# A nanobody against the DUF6883 domain-containing protein

An isoleucine on a helix of the DUF6883 domain-containing protein marks this binding site, a nonpolar spot among charged and polar neighbours, with a strand edge nearby. The binder is a nanobody of 119 residues. None of its variants has been made or tested, so all structures and binding effects here are predictions.

Target sequence: MNAPARLEFPIAKAQYLFSSAAEAGVGGDKQKFWREVMGFESPEAIRDAIIAQISLELLQPVGQNDYGERYQAIILVTGRSGVSWQIRTGWIVLFGEDIARFVTAFPQRFGRQQ

Starting binder: EVQLVESGGGLVQPGGSLTLSCAASGSVSLIKANAWYRQAPGKKRELVAGINKAGITTYMDSVKGRFTISRDNAKNSVYLQMNSLRAEDTAVYYCAAAVLRGSIITLYWGQGTLVTVSS

Folding the sequences together gives this model.
């Protein structure tokens, strides 16, 4: 896989993973997972944990949409609780760019450890 | 912007130990995470161990319990203690730093240091 040259991960994306206020009425598993299961205490801690595991060489192309080429990387993330999970991270390289933009991250089928 | 220099590689017998060092210079205050990667001949570079600013560490499965990553912020240096070395640990080891400027993450790489584990 020819990876893009850089990554973009805005703090707002990490805030979405962390925040329970915006998703309190919808019961999002992302809120419970990152804060309760993994024990992350801030959006910055989530982003830092993902950054520590991401290599451009791990990004696998998974097809295109109307805006760009989509990529994924499955990484092992360890939370403050000491629990480790396989996390599927989603990225997009918009057409005409060479930067992978963070889209989302979630446990891959409850992060089975082998 | 950031320069990384590895040292400490060499020839070692199975079961032996080595400590790799990585000295960082330049815009070191922007480093959010450090890592060691390795690349064996004919294979893709793979993440071995990482450490973020909070000191949280992560290891690939095959090195857990044998390798320890650590950081000395006063010396702007990162270390990889490698114990119980095996032949499959033979590779060029690269130090990496993830630098965050705004929302952009750039990976910086050292030149690599060779570790050979052989009888």
């Amino acid at each position: 896989m020819n990876a893009p040259a850089r990554l973009e991960f805005p703090i707002a994306k990490a805030q979405y993973l962390f925040s329970s206020a915006a998703e309190a009425g919808v019961g999002g598993d992302k809120q419970k997972f990152w804060r309760e299961v993994m024990g992350f205490e801030s959006p910055e801690a989530i982003r830092d944990a993902i950054i520590a595991q991401i290599s451009l060489e791990l990004l696998q192309p998974v097809g295109q949409n109307d805006y760009g080429e989509r990529y994924q990387a499955i990484i092992l993330v360890t939370g403050r609780s000491g629990v480790s999970w396989q996390i599927r991270t989603g990225w997009i390289v918009l057409f005409g760019e060479d930067i992978a933009r963070f889209v989302t991250a979630f446990p891959q089928r409850f992060g089975r450890q082998q | 912007e950031v320069q990384l220099v590895e040292s400490g590689g060499g020839l070692v017998q199975p079961g032996g130990s080595l400590t790799l060092s990585c000295a960082a210079s330049g815009s070191v205050s922007l480093i959010k995470a450090n890592a060691w990667y390795r690349q064996a001949p004919g294979k893709k570079r793979e993440l071995v161990a990482g450490i973020n600013k909070a000191g949280i560490t992560t290891y690939m499965d095959s090195v857990k319990g044998r390798f320890t990553i650590s950081r000395d912020n006063a010396k702007n240096s990162v270390y990889l203690q490698m114990n119980s070395l095996r032949a499959e640990d033979t590779a060029v080891y690269y130090c990496a730093a993830a630098v965050l400027r705004g929302s952009i993450i750039t990976l910086y790489w050292g030149q690599g240091t060779l570790v050979t584990v052989s009888s």

Numbering runs sequentially along each chain and follows no antibody scheme. The target's helix carries that isoleucine, I51, along with D48, A52 and Q53, while its strand edge runs from R6 toward F9. Each mutant is compared with the parent, meaning the best design so far.

## The strand edge and the helix

Would the I104N mutant be a stronger or a weaker candidate for binding the target?

Result: Weaker, the prediction suggests. In the binder's CDR3 loop, I104 rests against the target's R6, E8 and I99. With asparagine there, no reliable bound arrangement emerges. Arginine and glutamate have nonpolar stems beneath their charged tips, so this patch probably suits isoleucine better than a polar amide. I104 stays.

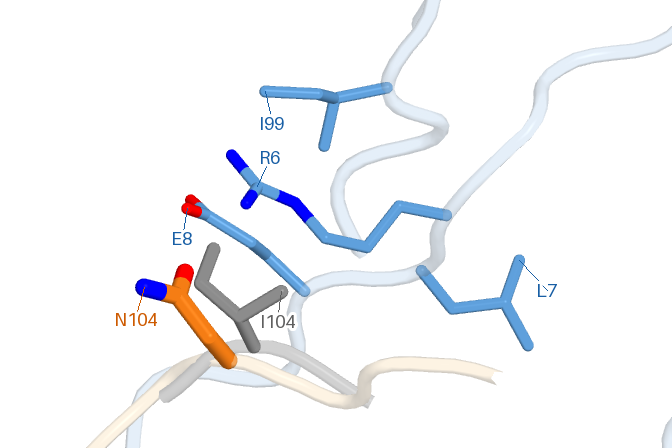
I104N beside target R6, L7, E8 and I99, with the old side chain gray, the new one orange and target residues blue. The close-ups each come from a single predicted structure, whose polar contacts are dashed; the text counts only contacts that most of the models share.

How would A33V change the binder's engagement with the target?

Result: It leaves predicted engagement about the same. A33 in CDR1 touches target A52, and valine reaches target I51 as well. Elsewhere, binder S103 gains contact with target E8, while binder R45 loses target E57. The gains and losses may cancel, and alanine is kept.

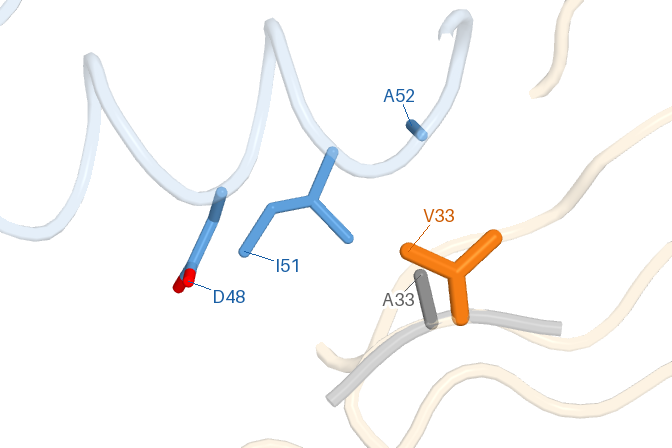
A33V with target D48, I51 and A52.

Would N52T be a step backward for this binder?

Result: No, it is a large predicted step forward. N52 in CDR2 only grazes target A49, and threonine lies lightly against target D48, A49 and A52. The firmer gains come elsewhere: binder K32, I56 and T58 settle against target D48, R80 and L76 respectively, although binder I104 loses target I99. The compact, branched threonine may let CDR2 seat more closely. This mutant becomes the parent.

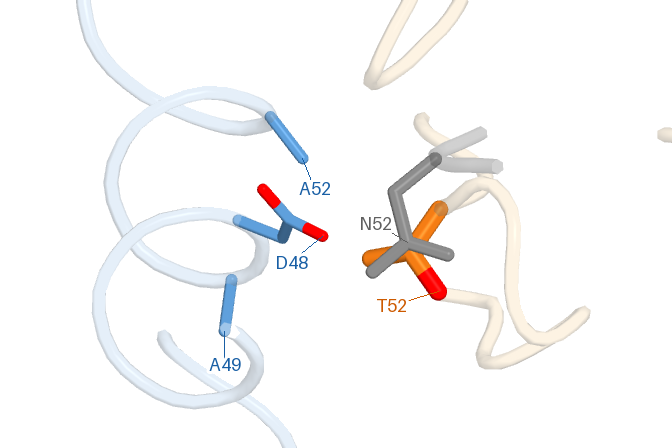
N52T with target D48, A49 and A52.

## CDR3 and the neighbouring loops

Does K32T+S103I improve complementarity at the interface?

Result: No, predicted binding worsens sharply. In CDR1, threonine keeps the lysine's contact with target D48 and adds a hydrogen bond. In CDR3, isoleucine retains the serine's contact with target E8 and its backbone bond to F9, and also reaches P10. Among other shifts, binder Y37 gains target I54 and S55, but binder L100 leaves target R47 and I51, and binder I56 leaves target T78. Those losses may outweigh the gains, though neither substitution can be blamed alone. Both are dropped.

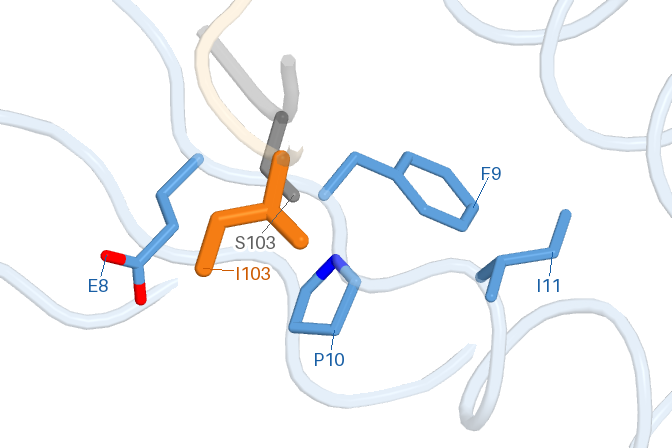
S103I with target E8, F9, P10 and I11.

Would G102I make a stronger or a weaker candidate?

Result: Much weaker, by prediction. G102 in CDR3 only brushes target R47, yet the isoleucine mutant cannot be placed on the target with confidence. Glycine allows backbone angles that other residues resist, so the loop may need it to turn. The parent stands.

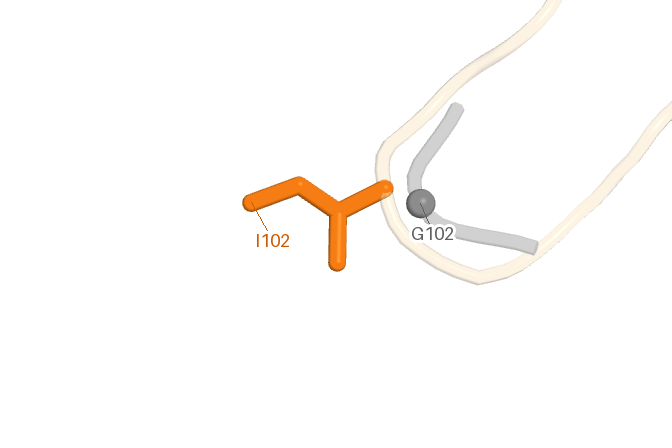
G102I laid onto the parent's pose, with no target residue close enough to draw.

How would G102R affect engagement with the target?

Result: It greatly weakens modelled engagement. Arginine, like glycine, hardly meets target R47. Binder I104 gains target R6 and I99, while binder I56 loses target R80 and binder S103 loses its packing against target E8. Charge repulsion could contribute, but uncharged isoleucine also fares badly, so a need for glycine in the loop better fits both mutants. G102 remains.

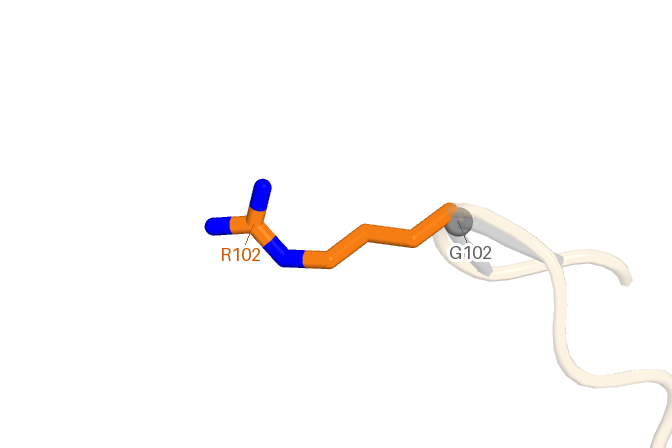
G102R, with no target residue near enough to appear.

Would T57L+L107Y set this binder back?

Result: Yes, computed binding worsens greatly. Position 57 in CDR2 skims target T78 with either side chain. In CDR3, L107 has only glancing contact with target I54 and S55, whereas tyrosine presses against target L7 and hydrogen-bonds to the backbone of I51. That target isoleucine also gains binder K32 and loses binder L100. These contacts do not explain so large a decline, and the pair is discarded.

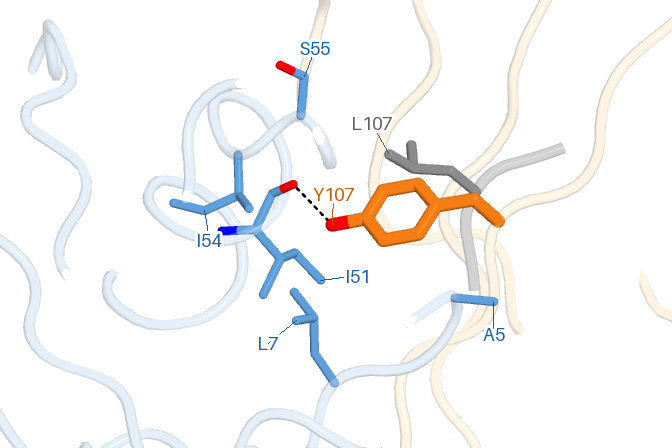
L107Y with target A5, L7, I51, I54 and S55.

Does L100E improve the fit with the target?

Result: No, binding is predicted to be far worse. L100 in CDR3 lies against target R47 and I51, and the glutamate mutant finds no convincing placement. A salt bridge to the arginine might look plausible, but the cost of putting a charge against the isoleucine probably dominates. The parent is unchanged.

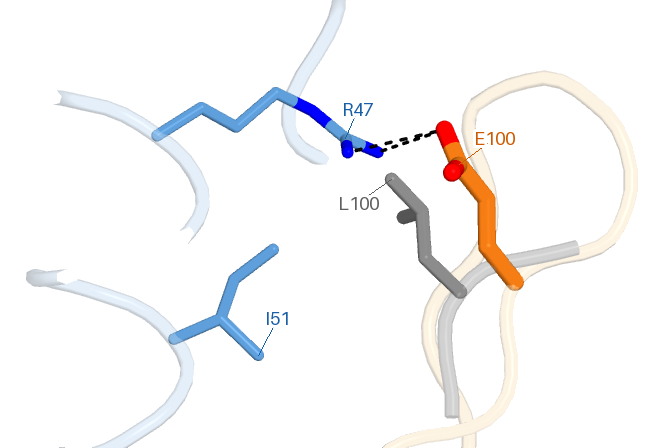
L100E with target R47 and I51.

Would the L100V mutant be a stronger or a weaker candidate?

Result: Stronger, the prediction suggests. Valine is nonpolar but shorter than leucine, and only just reaches target R47 and I51. Meanwhile binder T52 closes onto target D48 and A49, and framework residue Y37 meets target S55, although binder K32 loosens from target D48. A smaller side chain here may let other parts of the binder approach the helix. L100V joins N52T in the parent.

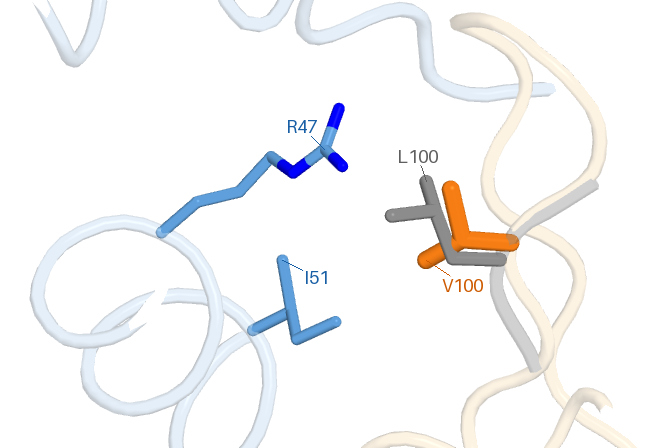
L100V with target R47 and I51.

How would I105L change engagement?

Result: It sharply weakens predicted engagement. I105 in CDR3 pairs its backbone with target L7 and nestles its side chain among target L7, F9 and I51. The leucine mutant yields no dependable complex. The two residues are similarly hydrophobic, so shape is the likely cause: isoleucine branches next to the backbone, which favors an extended strand. I105 is retained.

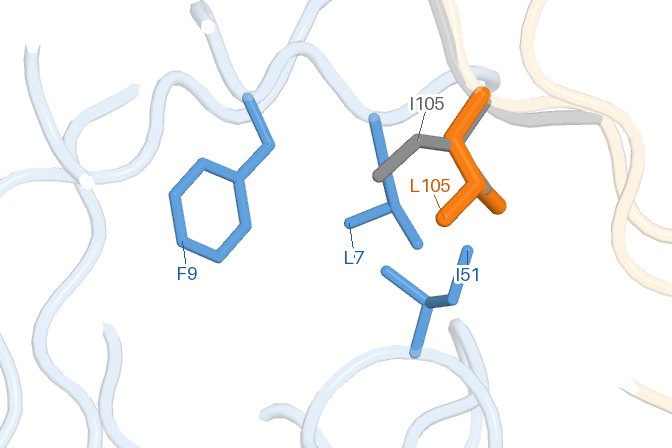
I105L laid onto the parent's pose, with target L7, F9 and I51.

## The CDR2 side of the interface

Would G50I+I56V be a step backward?

Result: Yes, a large one in predicted binding. In CDR2, G50 sits just within reach of target A52 and Q53, and I56 covers target T78, G79 and R80. The double mutant has no trustworthy bound position. Added bulk at binder position 50 may crowd the interface, or the shorter valine may give up useful packing, but the effects cannot be separated. Neither is kept.

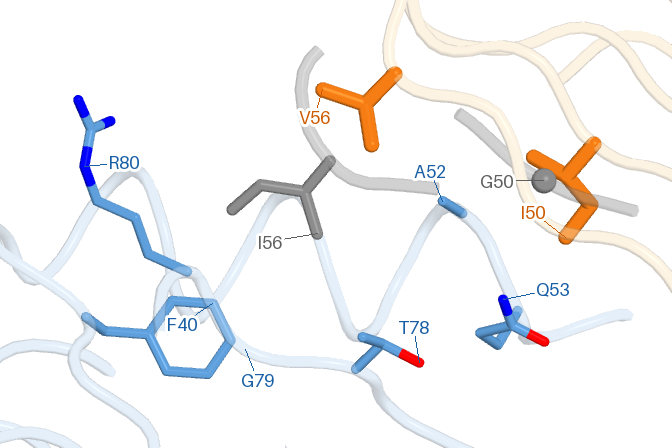
G50I+I56V with target F40, A52, Q53, T78, G79 and R80.

Does T58G improve complementarity with the target?

Result: No, modelled binding worsens. Binder T58 leans on target Q53 and L76, and hydrogen-bonds to both the backbone and the side chain of target T78. Glycine leaves only faint contact with Q53 and T78. Binder I56 also slips off target T78, G79 and R80 and meets F40 instead. Threonine's hydroxyl and methyl groups appear to anchor this stretch of CDR2, and it stays.

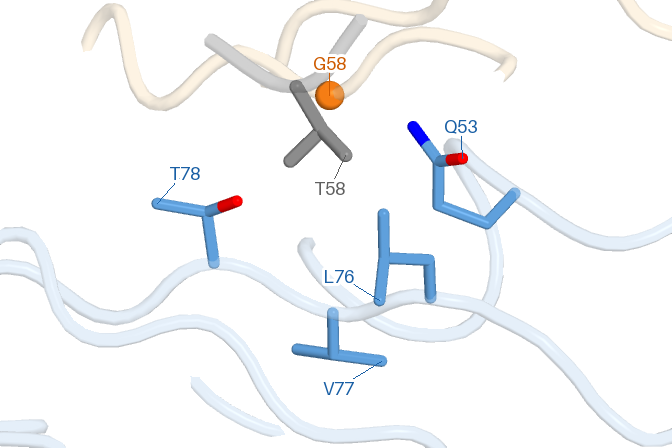
T58G with target Q53, L76, V77 and T78.

Would T52W+T57Y give a stronger or a weaker candidate?

Result: A far weaker one is predicted. Binder T52 fits against target D48 and A49, while binder T57 scarcely reaches target T78. With both aromatic rings present, no clear binding mode emerges. Tryptophan may be too large for the space beside the helix, although the tyrosine could share responsibility. Both threonines remain.

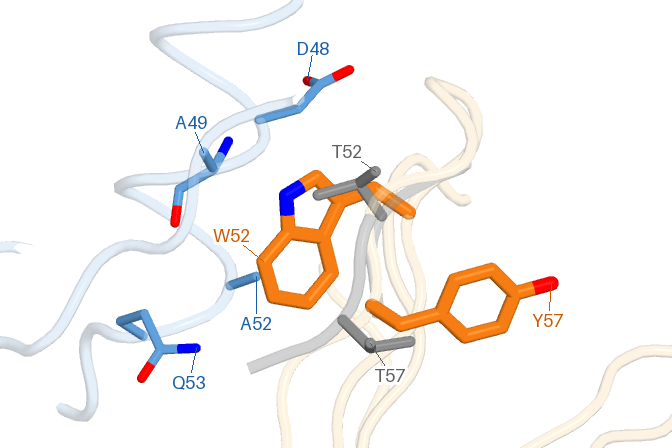
T52W+T57Y with target D48, A49, A52 and Q53.

## Across the helix and along the strand

How would T52I+I105K alter engagement with the target?

Result: It severely weakens computed engagement. In the parent, T52 meets target D48 and A49, and I105 sits among target L7, F9 and I51. The mutant cannot be positioned reliably. Burying lysine's charge in that nonpolar cluster is a likely cost, but removing the hydroxyl at binder position 52 may also matter. The parent carries on.

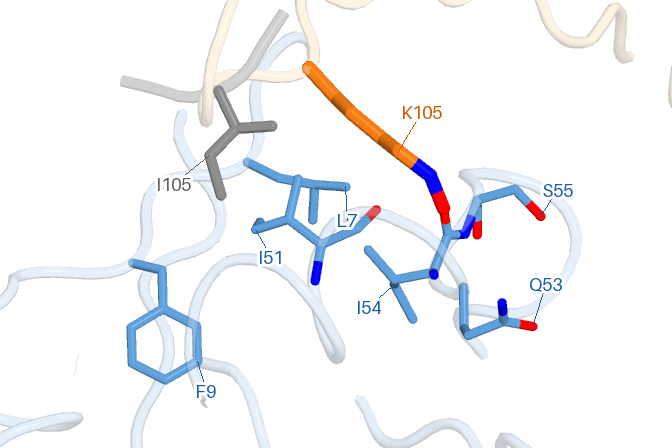
I105K with target L7, F9, I51, Q53, I54 and S55.

Would K32I+L107H be a step backward for this binder?

Result: No, it is a predicted step forward. K32 in this parent merely brushes target D48 and I51, whereas isoleucine packs against both. H107 keeps the leucine's contact with target S55 and adds a hydrogen bond to the backbone of target I54. Binder A98 loses target I51. The new packing, the new bond or both could account for the gain, and the two substitutions enter the parent together.

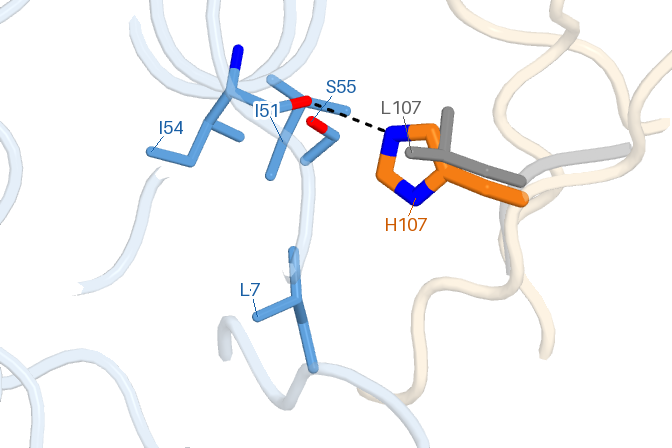
L107H with target L7, I51, I54 and S55.

Does S103R improve complementarity at the interface?

Result: No, expected binding is essentially unchanged. Serine's hydrogen bond to target E8 gives way to packing by arginine, with no salt bridge seen. The backbone bond to target F9 and the contact with P10 persist, which may be why the larger side chain is tolerated. Serine is kept.

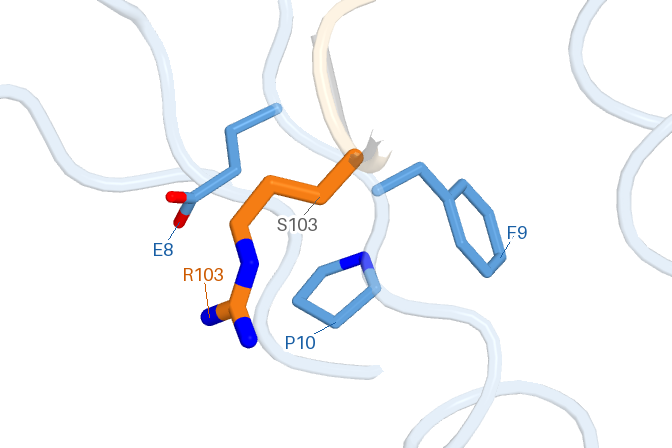
S103R with target E8, F9 and P10.

## The whole interface

The best design in the series carries K32I+N52T+L100V+L107H, and its predicted binding ranks far above that of the starting binder.

Final binder: EVQLVESGGGLVQPGGSLTLSCAASGSVSLIIANAWYRQAPGKKRELVAGITKAGITTYMDSVKGRFTISRDNAKNSVYLQMNSLRAEDTAVYYCAAAVVRGSIITHYWGQGTLVTVSS

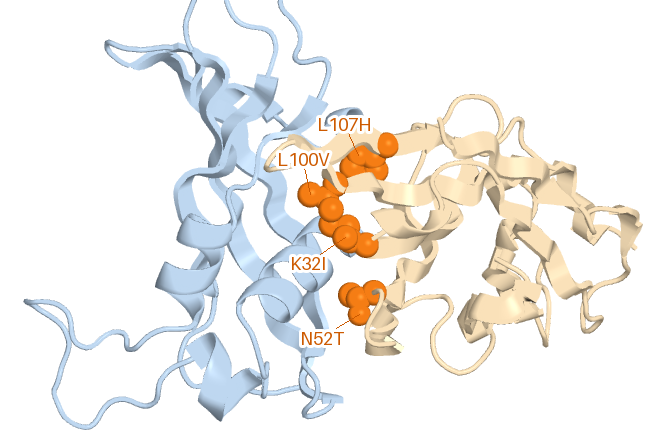
The final complex, with the target pale blue, the binder pale orange and side chains that differ from the start as orange spheres.

Along the target's strand edge, the predictions favor a CDR3 that bonds to the backbone of target L7 and F9, with isoleucines at binder positions 104 and 105 and glycine at 102. Against the helix, they favor compact binder side chains, threonine at 52 and valine at 100, plus isoleucine at 32 and histidine at 107, which are supported only as a pair. Near target T78, they favor the hydrogen bonds of binder T58, with I56 packed alongside.

The predictions argue against a charge at binder position 100, a polar amide at 104, bulk at 102, a missing side chain at 58, and even leucine at 105. Extra contacts are no guarantee of better predicted binding, so judge each substitution by how the whole binder sits afterward.